# Tuning a helical minibinder against a chromosome segregation ATPase

The target is a chromosome segregation ATPase, or possibly one domain of it: MPARELQEQLNTLREHREINPPMSESEREDLHELMQQIETKIQLEQATHEQDSSLADGVNLAVERFELEHPTIAGTLRNIVQTLGNIGV

The starting design is a 64-residue minibinder: SRARRIRLIESVMRRSAGLIIELQGFLANAKPGEMSEEERQETPELVDNLQRLYALLERKLAAQ

The two are predicted to dock like this:
Amino acid sequence: MPARELQEQLNTLREHREINPPMSESEREDLHELMQQIETKIQLEQATHEQDSSLADGVNLAVERFELEHPTIAGTLRNIVQTLGNIGV
Amino acid sequence: SRARRIRLIESVMRRSAGLIIELQGFLANAKPGEMSEEERQETPELVDNLQRLYALLERKLAAQ
């Protein structure tokens, strides 16, 4: 699930907690734990996305390096970069 | 679609694995003059990037 959708779910839960404050202590603890799990997942997705971007950039730069002397390698690298874009990396 | 995304991920993993093997062979077997000093320094970095990309895509595939 994309980090943006997870952030929207987290915002909705925060709103619900503010609008419906009468909860049992157990329900508040459960909601707090769920919100922490969502926040952790958002951070992980964001870190993964940043790592994906860095790796794709590195592969794309290699296309330029290999294109003159090794056009077959450069072609494969270019196809990888294109397909990563289609995946959303 | 989910199925199309899975097929694209698997395609990149196959291409990356094949290229890793080719580049490692290039590093291991290149004769003097077949590989520039820049290629000698940059090819291992590219292999490392492709290996990391493969591992990343494995994680995405398991999450599908």
């Amino acid at each position: 699930m994309p980090a943006r959708e997870l952030q929207e779910q987290l915002n909705t839960l925060r709103e619900h907690r503010e609008i419906n404050p009468p909860m049992s202590e157990s329900e508040r603890e459960d909601l707090h734990e769920l919100m922490q799990q969502i926040e952790t997942k958002i951070q992980l997705e964001q870190a993964t996305h940043e790592q994906d971007s860095s790796l794709a950039d590195g592969v794309n730069l290699a296309v330029e390096r290999f294109e003159l002397e090794h056009p077959t390698i450069a072609g494969t690298l270019r196809n990888i970069v294109q397909t990563l874009g289609n995946i959303g990396v | 679609s989910r199925a199309r995304r899975i097929r694209l991920i698997e395609s990149v993993m196959r291409r990356s694995a094949g290229l890793i093997i080719e580049l490692q062979g290039f590093l291991a077997n290149a004769k003097p003059g077949e590989m520039s000093e820049e290629e000698r320094q940059e090819t291992p970095e590219l292999v490392d990037n492709l290996q990391r990309l493969y591992a990343l895509l494995e994680r995405k595939l398991a999450a599908q």

The site is mostly helical. Target residues Leu55, Phe66, Ile73, Leu77, Ile80, Leu84 and Ile87 form a hydrophobic surface, accompanied by the polar Asp52, Arg65, Glu69 and His70. The binder lays two helices against it.

All structures and binding effects here are computed predictions, not measurements. Each trial makes its swaps in the incumbent, the best design so far.

## Glu39→Tyr and Glu42→Ala

Could Glu39→Tyr with Glu42→Ala give the binder a tighter hold? Yes, the predicted hold is tighter, and both swaps carry forward.

On the binder's second helix, Glu39 hydrogen-bonds to target His70. Tyrosine instead lies against target Arg65, Phe66, Glu69 and His70 and bonds to the Arg65 backbone. Ala42 trades a salt bridge with Arg65 for contact with Phe66. The broader packing plausibly outweighs the lost polar links.

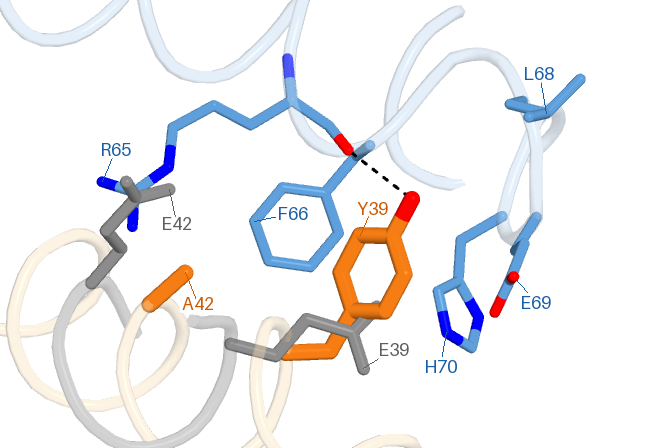
Glu39→Tyr and Glu42→Ala, with old side chains gray, new ones orange, and target residues including Arg65, Phe66 and His70 blue. The close-ups each come from a single predicted structure, whose polar contacts are dashed; the discussion ignores those that don't recur across predictions.

## Arg5→Lys and Leu19→Phe

Is the Arg5→Lys, Leu19→Phe variant likely to gain or lose affinity? It is predicted to lose a great deal.

In the incumbent's first helix, Arg5 hydrogen-bonds to the backbone of target Ile87, while Leu19 nestles against target Ile73, Thr76 and Leu77. The variant cannot be placed reliably, so crowding by the rigid ring is only a guess.

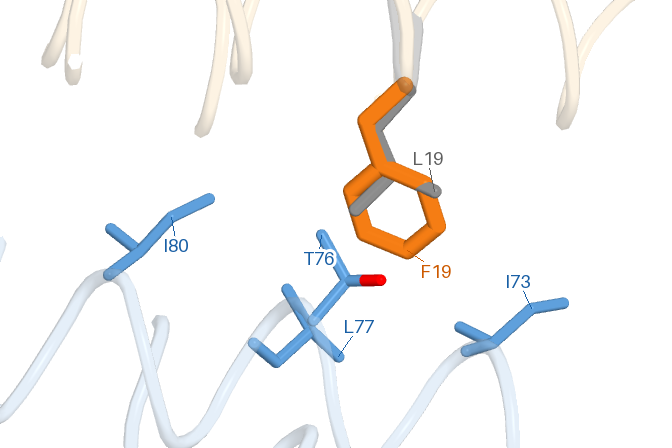
Leu19→Phe overlaid on the incumbent's pose, near target Ile73, Thr76 and Leu77.

## Glu45→Gly and Arg52→Lys

What is the expected effect of Glu45→Gly with Arg52→Lys? They are expected to diminish binding.

Lys52 still touches target Leu55, as arginine does, but glycine removes the salt bridge to target Arg65, and binder Leu56 loses contact with Leu55. Glycine's flexibility may also destabilise the second helix.

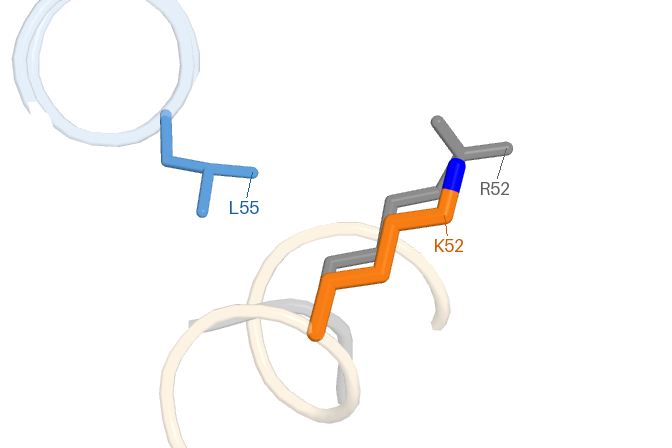
Arg52→Lys beside target Leu55.

## Ala42→Glu and Leu46→His

What is the verdict on Ala42→Glu with Leu46→His? Very unfavourable: computed binding falls sharply.

The incumbent's Leu46 sits against target Ala62, Phe66 and Leu77, and Ala42 also meets Phe66. No trustworthy complex emerges for the variant. Since the starting design accommodates Glu42, the likelier culprit is polar histidine in an oily patch.

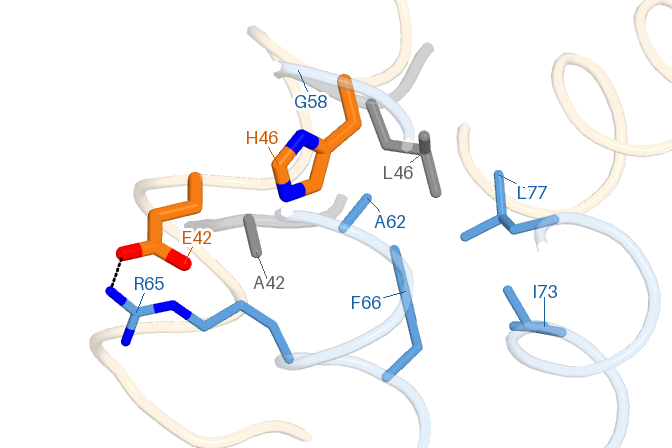
Leu46→His and Ala42→Glu near target Ala62, Arg65, Phe66 and Leu77.

## Ala42→Ile and Asn49→His

How do Ala42→Ile and Asn49→His affect recognition of the target? Modelled recognition suffers badly.

Small Ala42 rests on target Phe66, and binder Asn49 only grazes target Leu55, Gly58 and Val59. Larger side chains might hold the second helix away from the surface, though the variant's placement is too uncertain to show this.

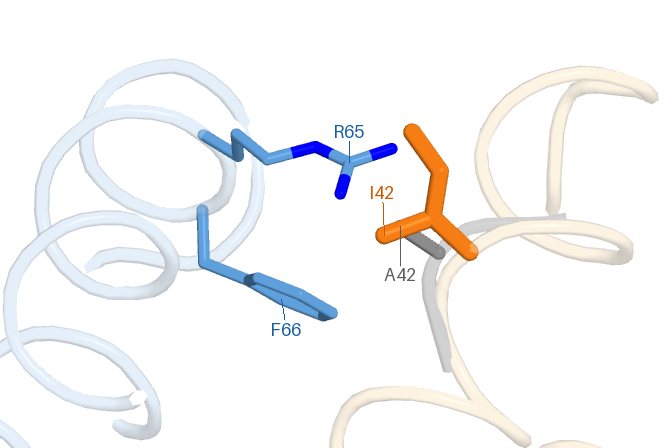
Ala42→Ile overlaid on the incumbent's pose, beside target Arg65 and Phe66.

## Leu46→Val and Leu57→Ile

Is binding enhanced by Leu46→Val with Leu57→Ile? No, it is predicted to be greatly diminished.

Binder Leu46 reaches target Ala62, Phe66 and Leu77, and Leu57 reaches target Leu84. Both replacements are hydrophobic, yet the variant finds no dependable binding position. Shape probably matters: valine is shorter, and both branch next to the backbone, which suits helices less well.

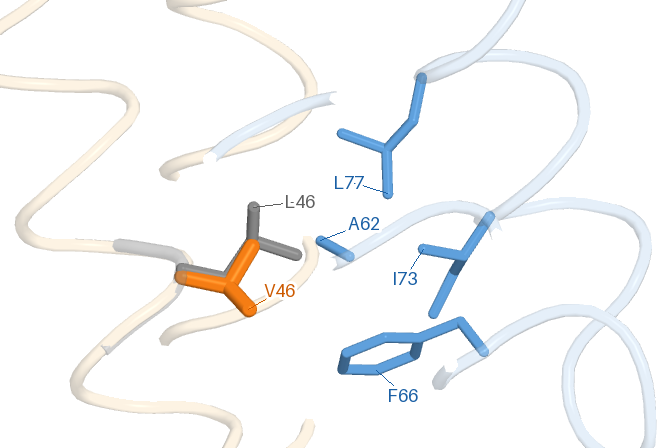
Leu46→Val overlaid on the incumbent's pose, near target Ala62, Phe66 and Leu77.

## Arg15→Gln and Phe26→Met

Could Arg15→Gln with Phe26→Met tighten the hold? Yes, the modelled hold tightens, making this the incumbent.

Gln15 keeps arginine's contact with target Ile80 but drops its hydrogen bond to target Asn79. Met26 takes over the contact with target His70. Nearby, binder Glu22 gains target Ile73, and binder Leu23 moves from Ile73 to target Phe66. The first helix may settle better, but the contacts offer no clear explanation.

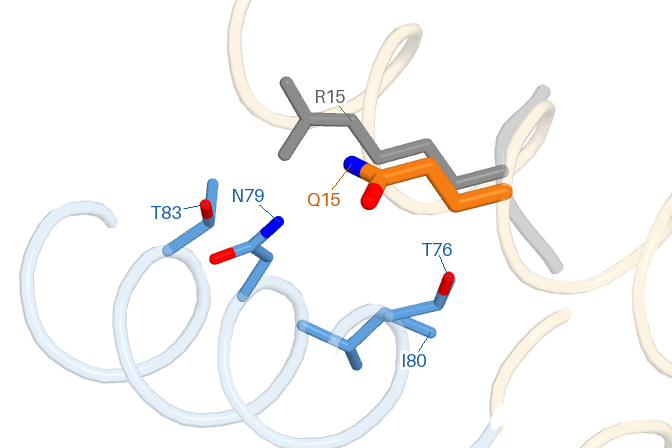
Arg15→Gln near target Asn79 and Ile80.

## Arg5→Lys and Arg52→Phe

Should affinity rise or fall with Arg5→Lys and Arg52→Phe? Predicted affinity falls.

Lys5 touches target Ile87 without arginine's backbone hydrogen bond. Phe52 retains contact with target Leu55 and adds the target's Glu45. The binder also shifts position, so the lost bond is just one possible cause.

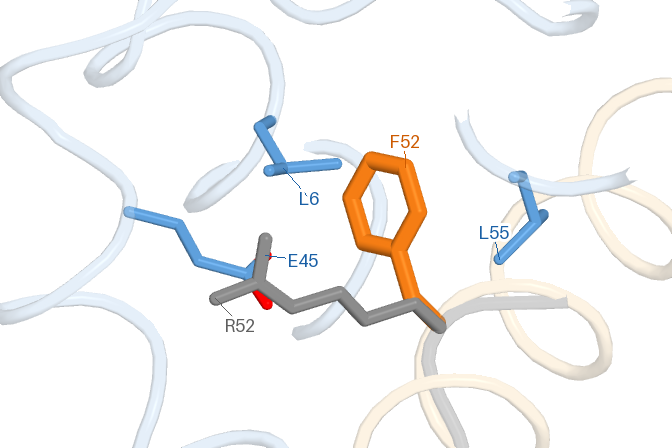
Arg52→Phe near target Leu6, Glu45 and Leu55, with the old binder overlaid on the new pose.

## Glu22→Phe and Tyr39→Ile

What should we expect from Glu22→Phe with Tyr39→Ile? They are expected to enhance binding, and both join the incumbent.

Phe22 offers target Ile73 a more hydrophobic partner than glutamate. Ile39 gives up tyrosine's links to target Arg65 but keeps Phe66, Glu69 and His70. Binder Glu38 now forms a salt bridge with Arg65, and the binder's loop residue Ser36 hydrogen-bonds to Glu69. These gains apparently outweigh contacts lost by binder Leu19, Leu23 and Met26.

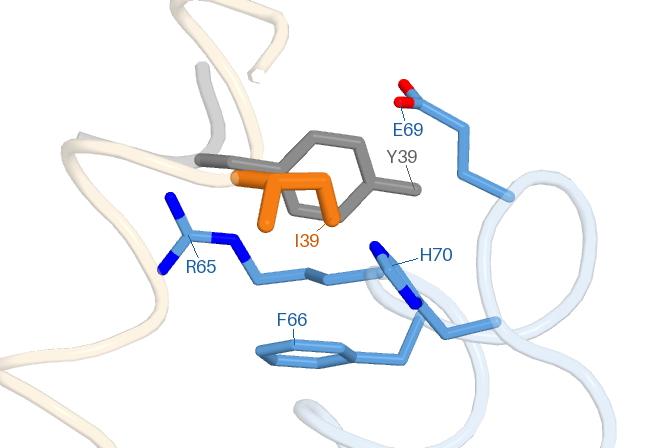
Tyr39→Ile among target Arg65, Phe66, Glu69 and His70.

## Ile39→Asn and Thr43→Met

What verdict do Ile39→Asn and Thr43→Met earn? Strongly unfavourable, with much lower predicted binding.

Asn39 keeps target Phe66 and hydrogen-bonds to Glu69 but loses His70. Met43 leans on Phe66, which threonine only brushes, and binder Glu45 loses its bridge to target Arg65. The new contacts seem poor compensation for those losses.

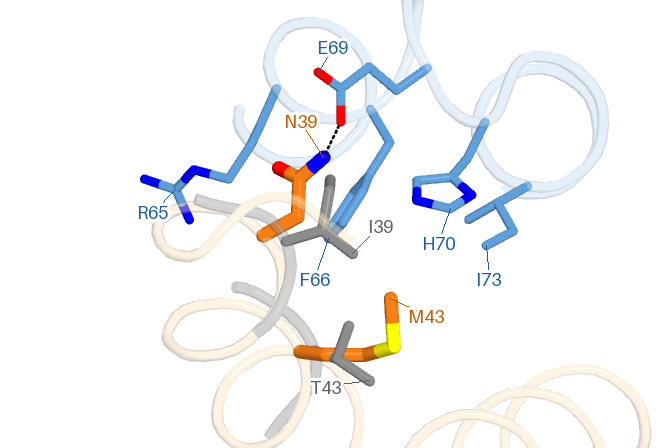
Ile39→Asn and Thr43→Met near target Phe66, Glu69 and His70.

## Ile39→His and Ala42→His

What happens to recognition with Ile39→His and Ala42→His? It is predicted to suffer severely.

His39 keeps isoleucine's partners and adds hydrogen bonds to target Glu69 and the Arg65 backbone. His42 also bonds to Arg65 but loses alanine's contact with target Phe66. Burying polar groups costs them their bonds to water, perhaps more than these new bonds repay.

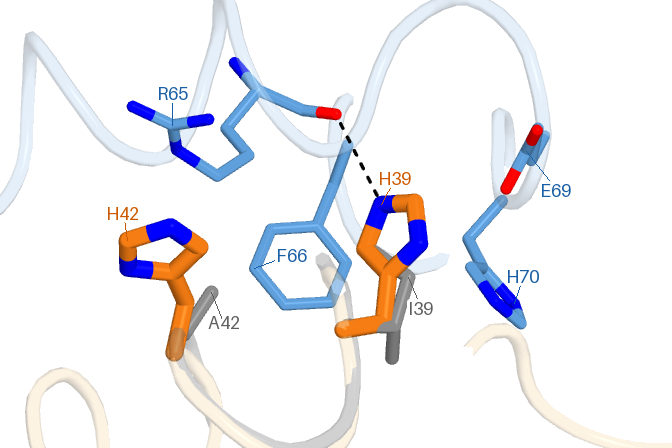
Ile39→His and Ala42→His near target Arg65, Phe66 and Glu69.

## Val12→Tyr and Glu45→Asp

Do Val12→Tyr and Glu45→Asp enhance binding? No, computed binding is far weaker.

Val12 fits against target Thr83 and Leu84. Tyrosine hydrogen-bonds to Thr83 but leaves Leu84, and its bulk may explain why binder Leu8 loses target Thr83, Asn86 and Ile87. Asp45, one carbon shorter than glutamate, no longer bridges to target Arg65.

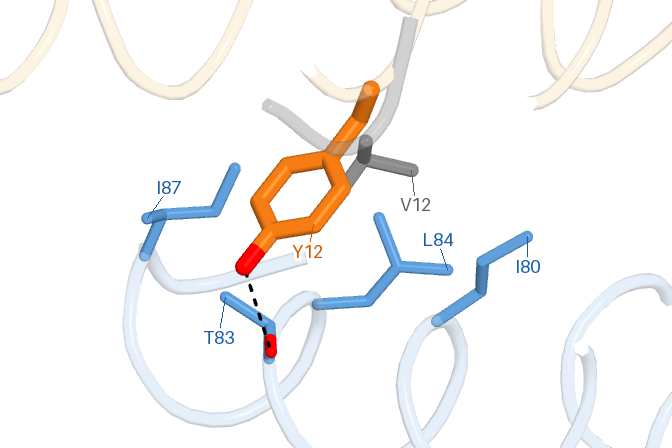
Val12→Tyr near target Thr83, Leu84 and Ile87.

## Thr43→Trp and Asn49→Ser

Could Thr43→Trp with Asn49→Ser strengthen the grip? No, the predicted grip is much looser.

The incumbent's Thr43 skims target Phe66, and its Asn49 now rests on target Gly58. Tryptophan may be too large and serine too short, but there is no reliable bound structure to check.

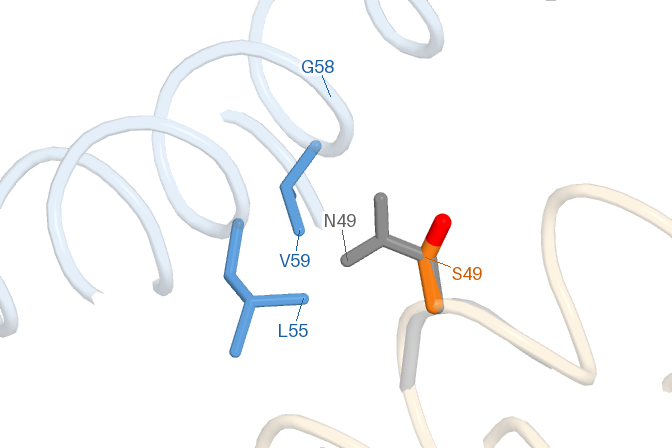
Asn49→Ser overlaid on the incumbent's pose, near target Leu55, Gly58 and Val59.

## Ile39→Gln and Thr43→Leu

Is affinity gained or lost with Ile39→Gln and Thr43→Leu? A large loss is predicted.

Glutamine replaces the compact hydrophobe covering target Phe66, Glu69 and His70, while leucine adds bulk where threonine scarcely meets Phe66. The variant's position is unresolved, but the result echoes the earlier pairing of a polar residue at 39 with a larger one at 43.

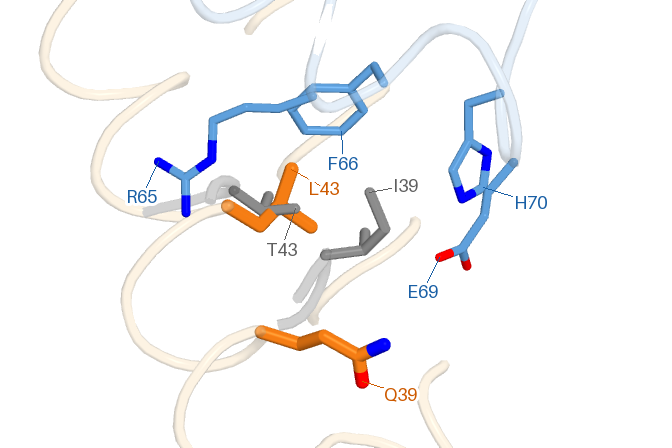
Ile39→Gln and Thr43→Leu overlaid on the incumbent's pose, near target Phe66, Glu69 and His70.

## Phe22→Ile and Gln41→Arg

What effect should Phe22→Ile with Gln41→Arg have? Essentially none is expected, so the incumbent stays.

Ile22 touches target Ile73 more lightly than phenylalanine does. Arg41 loses glutamine's faint contact with target Arg65, which binder Glu38 and Ala42 also release. Fresh contacts from binder Val12, Leu19 and Leu23 may compensate.

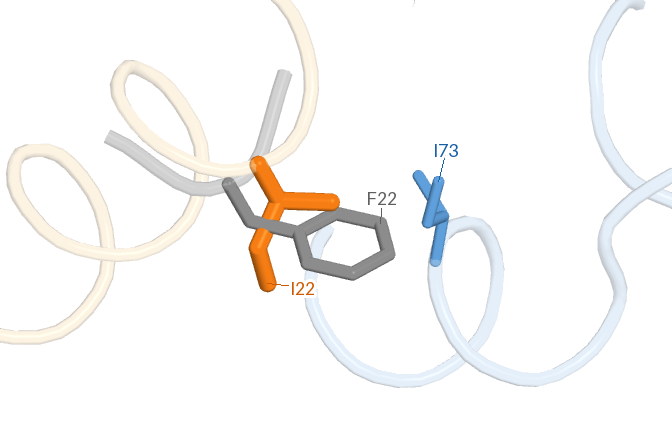
Phe22→Ile beside target Ile73.

## Ile9→Thr and Leu53→Phe

How should we judge Ile9→Thr with Leu53→Phe? Unfavourably: modelled binding drops steeply.

Smaller, polar Thr9 keeps little of isoleucine's contact with target Ile87. Phe53 retains target Leu84 and adds Leu55, Ala56 and Val59, but binder Leu8 and Leu56 lose target Asn86 and Leu55, respectively. The ring's extra reach may come at its neighbours' expense.

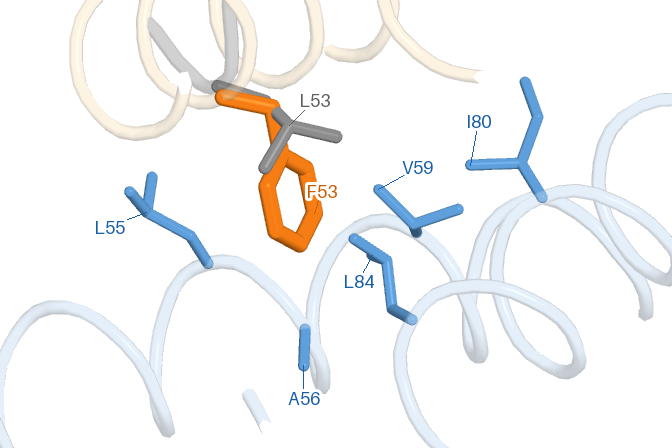
Leu53→Phe among target Leu55, Ala56, Val59 and Leu84.

## What this target wants

The best design carries Arg15→Gln, Glu22→Phe, Phe26→Met, Glu39→Ile and Glu42→Ala, and is predicted to bind far better than the start: SRARRIRLIESVMRQSAGLIIFLQGMLANAKPGEMSEEIRQATPELVDNLQRLYALLERKLAAQ

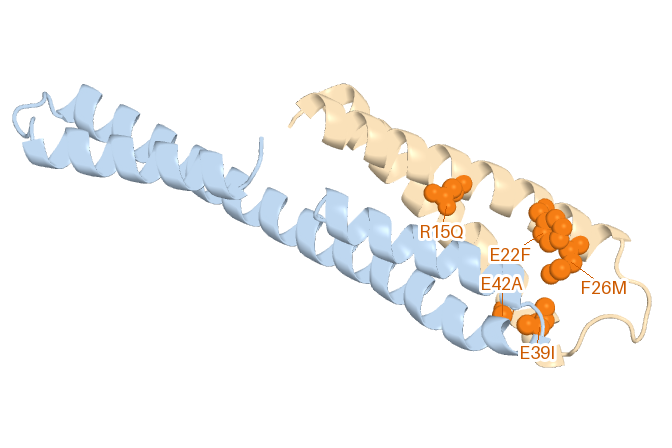
The final complex, with the target pale blue, the binder pale orange, and side chains that differ from the start as orange spheres.

Because the swaps come in pairs, individual preferences are inferences. The predictions favour a closely fitted hydrophobic face: binder Leu8, Ile9, Val12 and Leu19 along the target stretch from Ile73 to Ile87, Leu46 at target Phe66 and Leu77, and Leu53 and Leu57 at target Leu84. Around Phe66, they favour isoleucine at binder position 39 and small residues at 42 and 43. Position 22 appears to accept phenylalanine or isoleucine.

The favoured polar side chains have reach: binder Arg5 to the target's Ile87 backbone, and Glu45 to target Arg65. Binder Lys60 pairs with target Asp52, though it goes untested.

The predictions argue against extra bulk at 12, 19, 42, 43 and 53, shorter side chains at 45 and 46, histidine at 46, and amides or histidine at 39. Here, extra hydrogen bonds seem no substitute for a snug fit.